Mutating a minibinder against a DUF2642 domain-containing protein

The target is a DUF2642 domain-containing protein from Saccharibacillus.

Target sequence: MELEEQQVMKVQAHLQRIFTNGYFVVIRVHSSDELFVGQITELDLNGGKLTIGRWGELKQLEIEDISSTEVPGHEE

Starting binder: SEEKAEKIFEKIEEAIKIIEEDFDLPDNLEKVYEELKSDAEEAEEFFKNGGPSPEFEKRIESLLNLLNWVIREAQ

Folding the sequences together gives this model.
């Protein structure tokens, strides 16, 4: 319970930082091998969704489906 | 600056050459790479039309960082 809450809070804080700074991000999901690369254009933490813009293409992702986020060039 | 942007494009071209000559990308990574390459070509066209700005420089640095990420993932 507490570990899951800590993990959720870490993911949400990380996503918020990415969104606020406009970083290009690589997102992996549990449900497929597809890679989502772009900027977060919408972040709805309460609804559990985000939108990632990938050079002329927008995709909506379920935050619970995200398995990793990487920010190339901003590795903290 | 125009000089900084030119150096970044030189590195982008080098990264593309490495990827195309040295790696056989899995399908998901190849799709990402193809979009990055297309974006780099569009950015170069924009640059030739006199478009450099600090925001543009950050975008092409991000493209380079993503291409270098592709190289690391392909290894």
């Amino acid at each position: 319970m507490e570990l899951e809450e800590q993990q959720v809070m870490k993911v949400q804080a990380h996503l918020q930082r990415i969104f606020t700074n406009g970083y290009f991000v690589v997102i992996r999901v549990h449900s497929s091998d597809e890679l989502f690369v772009g900027q977060i254009t919408e972040l709805d933490l309460n609804g559990g969704k985000l939108t990632i813009g990938r050079w002329g293409e927008l995709k909506q992702l379920e935050i619970e489906d995200i398995s990793s986020t990487e920010v190339p060039g901003h590795e903290e | 600056s125009e000089e900084k942007a030119e150096k970044i494009f030189e590195k982008i071209e080098e990264a593309i050459k490495i990827i195309e000559e040295d790696f056989d990308l899995p399908d998901n990574l190849e799709k990402v790479y193809e979009e990055l390459k297309s974006d780099a070509e569009e950015a170069e066209e924009f640059f030739k039309n006199g478009g450099p700005s600090p925001e543009f420089e950050k975008r092409i640095e991000s493209l380079l960082n993503l291409l270098n990420w592709v190289i690391r993932e392909a290894q």

Every structure and outcome here is a computer prediction rather than a laboratory measurement.

With E35Q, K58Y and R59Q installed, the binder is predicted to be superior to the starting design. In the binder's second helix, E35 forms a salt bridge with target R54 but sits near the like charge of target E57. Neutral Q35 hydrogen-bonds to R54 instead, plausibly easing that repulsion. In the third helix, Y58 replaces an idle lysine, lies against target F24 and hydrogen-bonds to the backbone of target G22. Q59 gives up arginine's faint contact with target W55. The credit cannot be divided, and all three pass into the current lead.

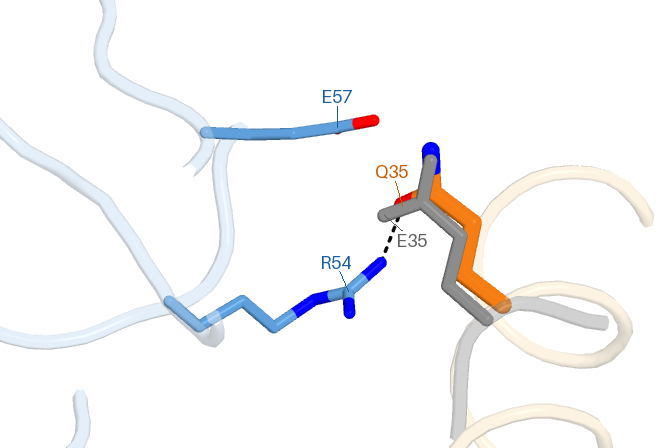
E35Q beside target R54 and E57, with the old side chain in gray, the new one in orange and target residues in blue. In every panel, a dashed line is a polar contact in that particular model; the text counts only contacts that most of the models share.

Due to S62G and N65D, the modelled interaction is reinforced. Both sit in the third helix, and both reduce contact: glycine only grazes target F24, where serine packed, and D65 keeps target G73 but releases P72. However, binder Q59 gains a hydrogen bond to target Q39, and binder Y58 settles against G22. Removing a side chain may let the helix seat better. Both mutations are kept.

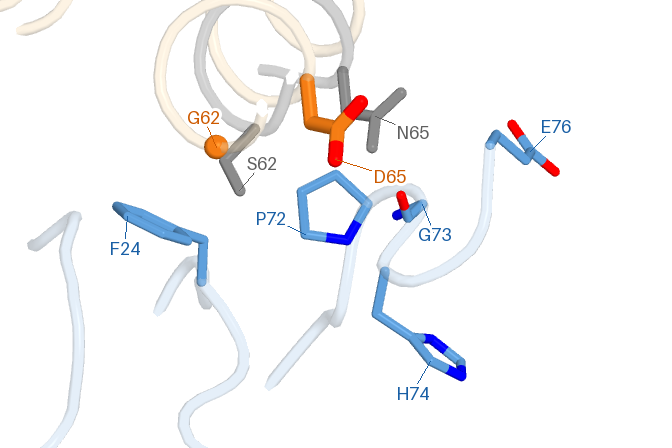
S62G and N65D with target F24, P72 and G73.

For D39Y with W69R, the predicted fit is far worse than that of the current lead. No reliable binding arrangement emerges. In the lead, binder D39 pairs with target R54, while binder W69 covers target V26, L35 and P72 and hydrogen-bonds to E70. Losing the salt bridge or putting a charge on that nonpolar patch could each be responsible.

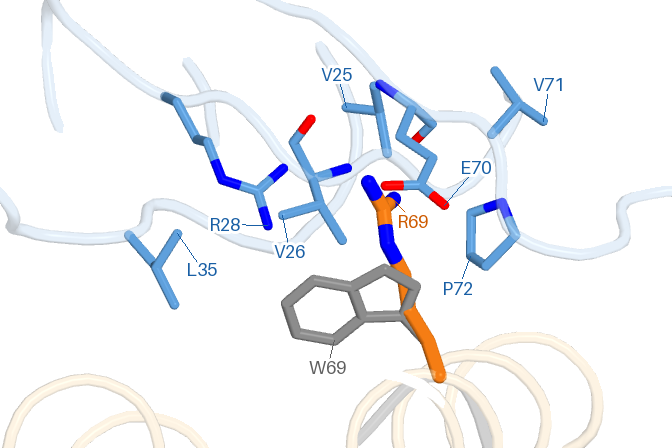
W69R near target V26, L35, E70 and P72, with the variant laid onto the earlier design's pose.

The variant carrying G62Y is predicted to underperform the lead by a wide margin. The new ring packs against target F24, but binder Y58 loses its hold on both F24 and G22. Bulk at 62 seems to displace a more valuable neighbor, so a new contact can be a net loss.

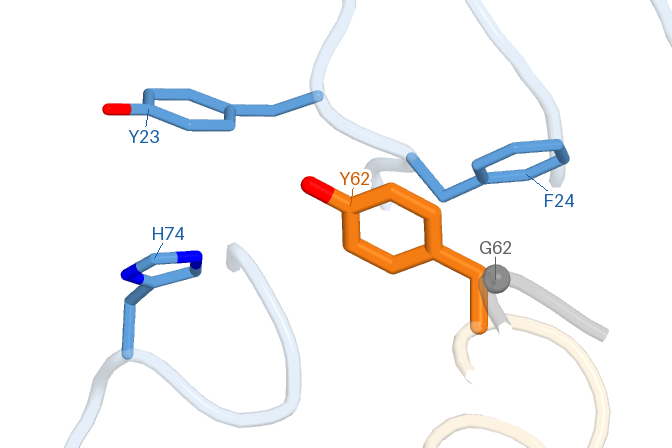
G62Y beside target Y23 and F24.

Adding V32A and Q35W should make predicted binding weaker. In the second helix, alanine keeps target V37 but no longer reaches target L35. Tryptophan leaves target R54 for F36, V37, E57 and K59, hydrogen-bonding to E57. Meanwhile binder W69 loses target L35, and binder Q59 loses its hydrogen bond. The new packing apparently fails to repay these losses.

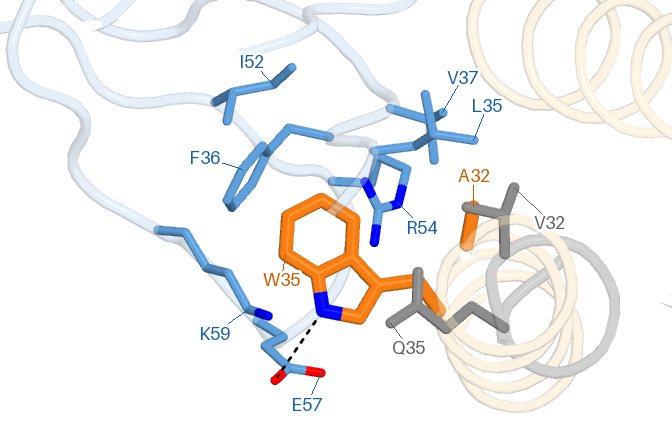
V32A and Q35W among target L35, F36, V37, R54 and E57.

Introduced into the binder, W69F leaves the predicted affinity essentially conserved. Phenylalanine still covers target V26, L35 and E70, although the P72 contact and the hydrogen bond to E70 disappear. This suggests that aromatic coverage matters more here than the hydrogen bond. The lead retains W69.

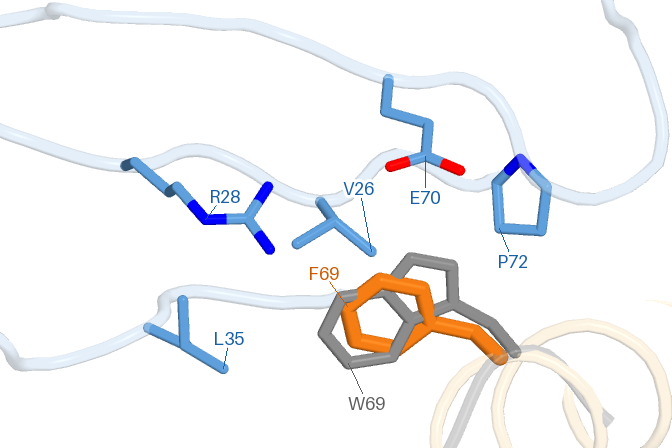
W69F against target V26, L35, E70 and P72.

With F46Y, Q59S and L66F installed, the binder is predicted to be far inferior, with no dependable placement on the target. In the lead, binder F46 touches target W55, binder Q59 bonds to target Q39, and binder L66 nestles against target F24 and V37. Serine may be too short or phenylalanine too bulky, but neither is tested alone.

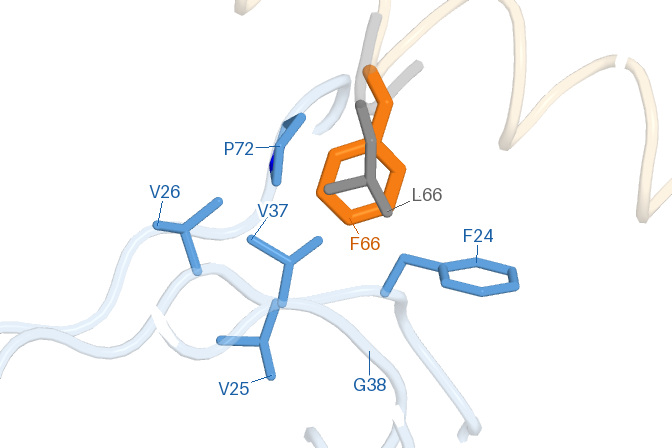
L66F with target F24, V26 and V37.

Due to K7E, the binder's first helix carries a reversed charge, yet the modelled interaction is largely undisturbed. Neither side chain makes lasting contact with the target, which probably explains the indifference. The lead keeps K7.

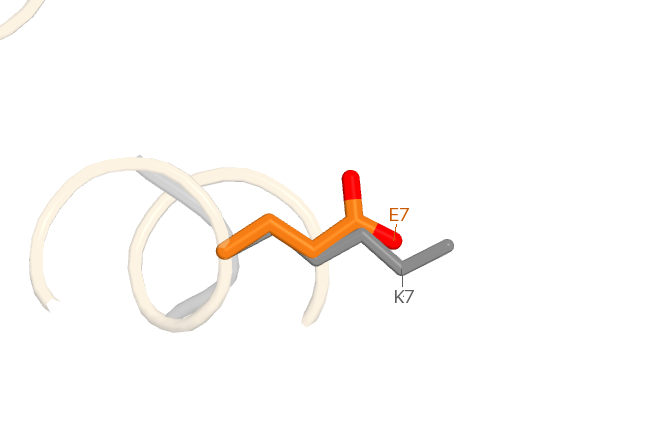
K7E, with no target residue close enough to be drawn.

For L36I, Y58H and R72N, the predicted fit falls far below the current lead's. The smaller histidine only brushes target N21 and G22, giving up tyrosine's backbone hydrogen bond and its packing on F24. Binder positions 36 and 72 lose contacts that were already faint. Tyrosine's removal is the most visible cost, though the other mutations may contribute.

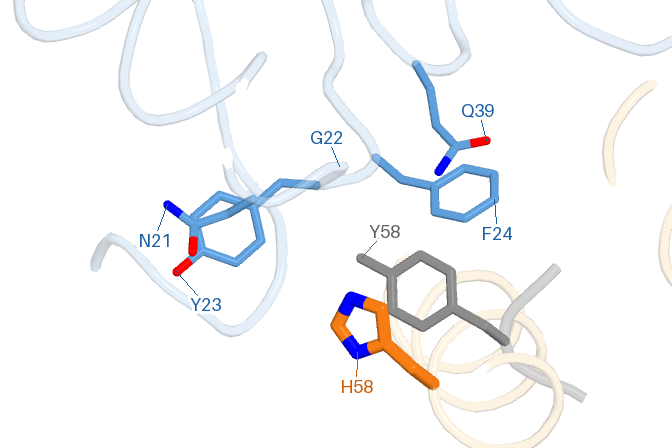
Y58H near target N21, G22 and F24.

The variant carrying E42K is predicted to outperform the current lead, and replaces it. In the second helix, glutamate only skims target W55, while lysine skims both W55 and E57. Binder Q35 now bonds to target R54 through its backbone. No new salt bridge appears, so the gain may come from placing a positive charge, instead of a negative one, near target E57.

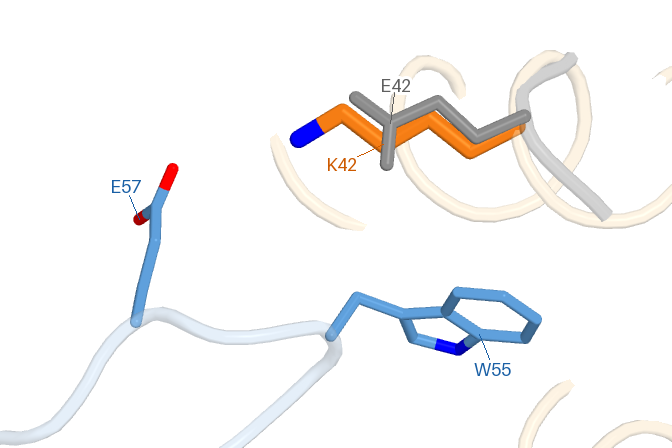
E42K near target W55 and E57.

Adding V32I, Q35E and D65W should weaken predicted binding. Isoleucine touches the same target residues as valine, L35 and V37. Glutamate restores the salt bridge with target R54, but also the unfavorable closeness to E57. Tryptophan trades target P72 for F24, G73 and H74, while binder N28 and W69 each lose some packing. Renewed repulsion is one plausible cause among several.

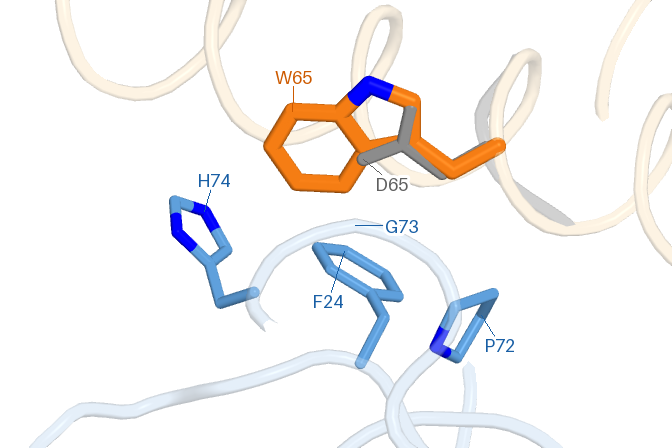
D65W with target F24, P72, G73 and H74.

Introduced together, E3M and F56L give a predicted affinity that is improved, and both join the lead. Position 3, in the first helix, stays clear of the target. In the third helix, leucine makes less contact with target W55 than phenylalanine did, but binder F46 now packs there, and binder N28 gains packing against target D33. A small repacking may help, though the contacts do not clearly explain the gain.

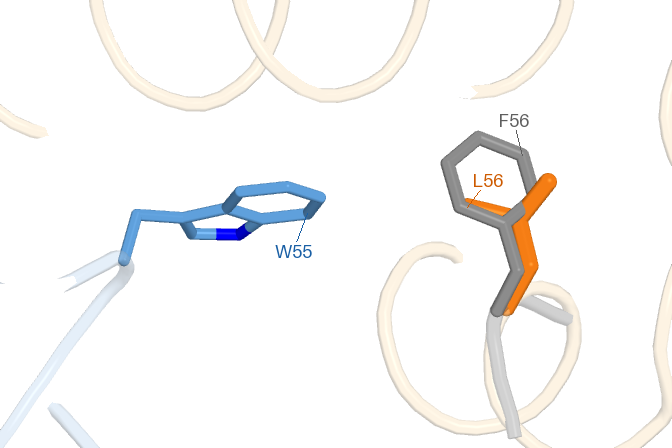
F56L beside target W55.

With K31R and G62F installed, the binder is expected to prove far inferior. Lysine's salt bridge with target E34 gives way to arginine's glancing contact with D33. Phenylalanine packs against target F24, while binder Y58 loses packing on G22 and binder Q59 loses its bond to target Q39. This echoes G62Y and again suggests crowding at 62.

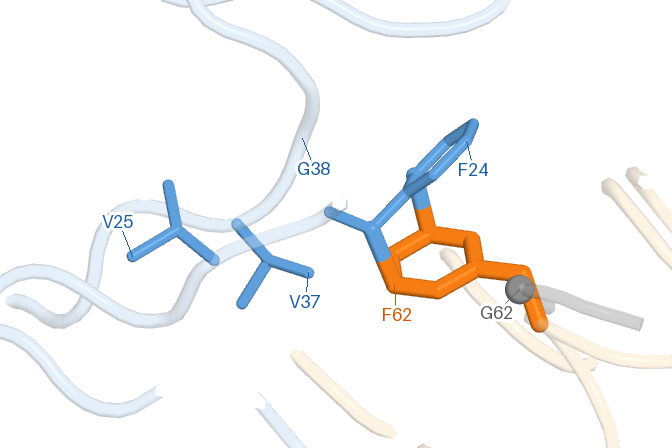
G62F with target F24, V25, V37 and G38.

Due to L36K and Y58Q, the modelled interaction is severely undermined, leaving no trustworthy complex. Glutamine lacks the ring that binder Y58 lays on target F24, and lysine brings a charge close to nonpolar target V37. As with Y58H, position 36 changes too, so the two effects cannot be separated.

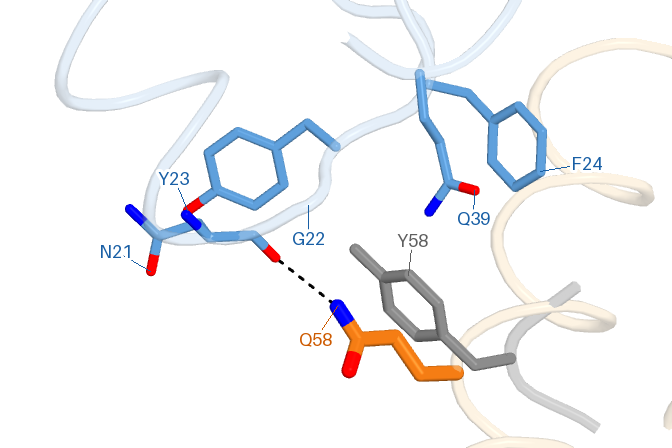
Y58Q near target N21, G22 and F24.

For D39W with L66A, the predicted fit is much poorer than the current lead's. Tryptophan spreads across target F24, V37, G38, G53, R54 and W55 and bonds to the backbone of R54, but sacrifices aspartate's salt bridge. Alanine abandons target F24 and V37, and binder K31 loses its pairing with target E34. Broad contact seems a poor substitute for matched charges and a fitted leucine.

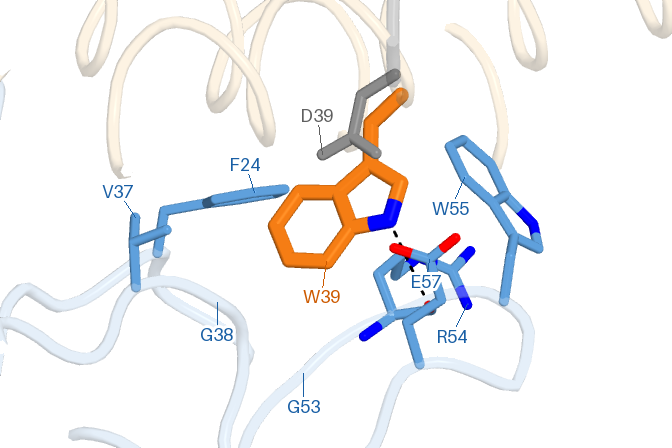
D39W among target F24, V37, R54 and W55.

The variant carrying K42I and E73D is predicted to underperform the lead. Isoleucine still packs against target W55. At the end of the third helix, aspartate keeps the salt bridge with target R28 and avoids glutamate's closeness to target E70. These contacts do not explain the decline, although losing the positive charge at 42 would fit the E42K result.

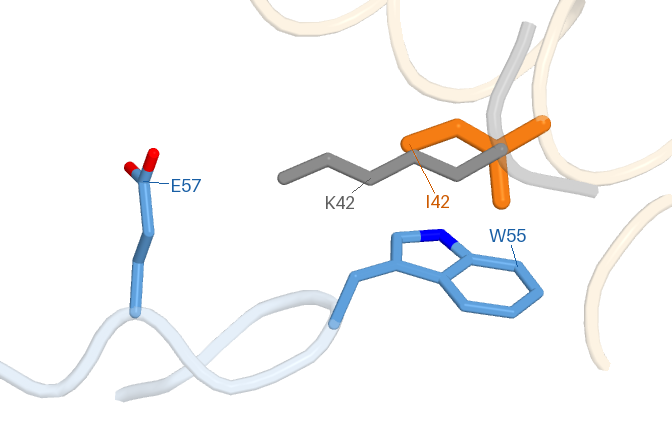
K42I near target W55 and E57.

Adding L29V should make predicted binding little different. At this second-helix position, both leucine and valine only graze target L35, so there seems little to gain or lose. Binder N28 sheds its packing on target D33 without evident cost. The lead keeps L29.

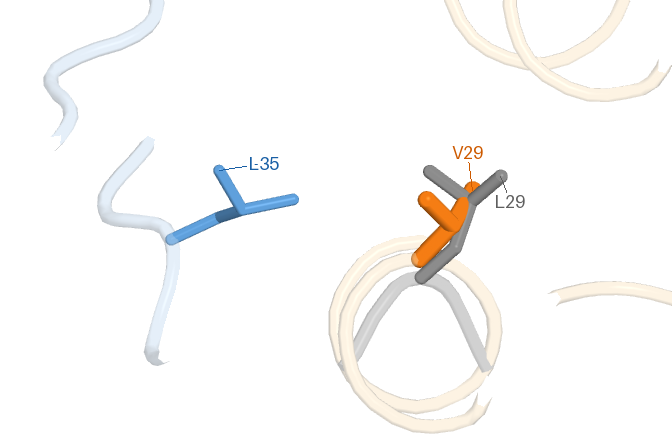
L29V beside target L35.

Introduced into the binder, L36H and G62A leave the predicted affinity badly compromised, and no convincing complex forms. Histidine puts a polar ring near target V37, and alanine adds a methyl group facing target F24. Even that may be too much at 62, but every variant that replaces binder L36 also fares badly, so the cause remains open.

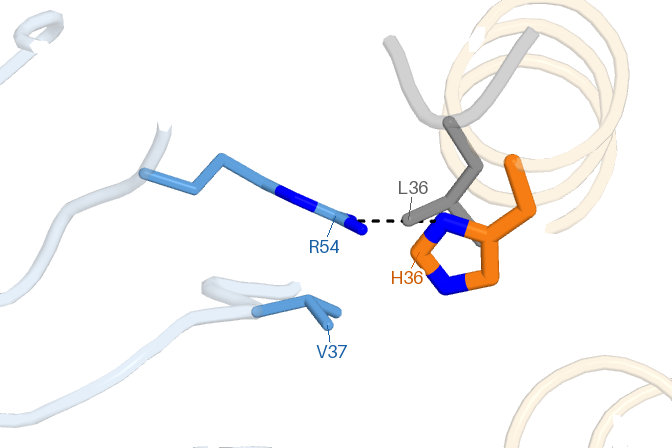
L36H near target V37 and R54.

The best design carries E3M, E35Q, E42K, F56L, K58Y, R59Q, S62G and N65D. It is predicted to bind far better than the starting design, with a confidently modelled interface.

Final binder: SEMKAEKIFEKIEEAIKIIEEDFDLPDNLEKVYEQLKSDAEKAEEFFKNGGPSPELEYQIEGLLDLLNWVIREAQ

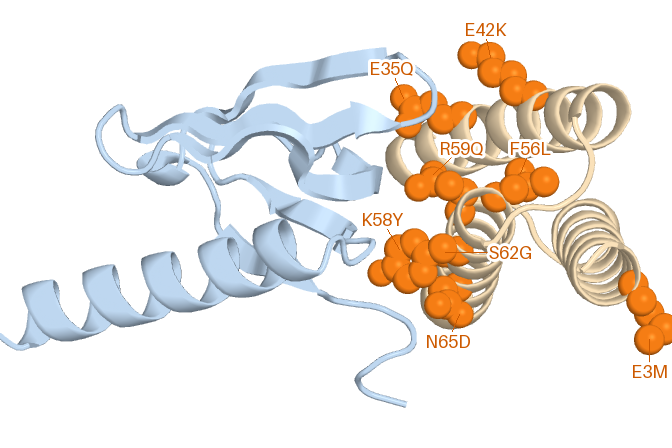
The final complex, with the target in pale blue, the binder in pale orange and the side chains that differ from the start as orange spheres.

The predictions favor a binder whose second and third helices cover the target's nonpolar F24, V26, L35, V37 and W55 with side chains of matching size. On the binder, that means valine at 32, leucine at 66, tryptophan or phenylalanine at 69, and A43 and F46 against target W55. Binder Y58 appears valuable for both its ring and its hydroxyl, which reaches the backbone of target N21 and G22, and glycine at 62 seems to leave it room.

Around this core, the favored design pairs binder K31 with target E34, binder D39 with target R54, and binder E73 with target R28, while binder N28 and Q59 supply hydrogen bonds. Near target E57, the predictions prefer neutral glutamine at binder position 35 and lysine at 42 over acidic residues. They argue most clearly against bulk at binder position 62. Large aromatics at 35, 39 and 65, and replacements for L36, Y58 or L66, also look unpromising, although each is tested only alongside other mutations.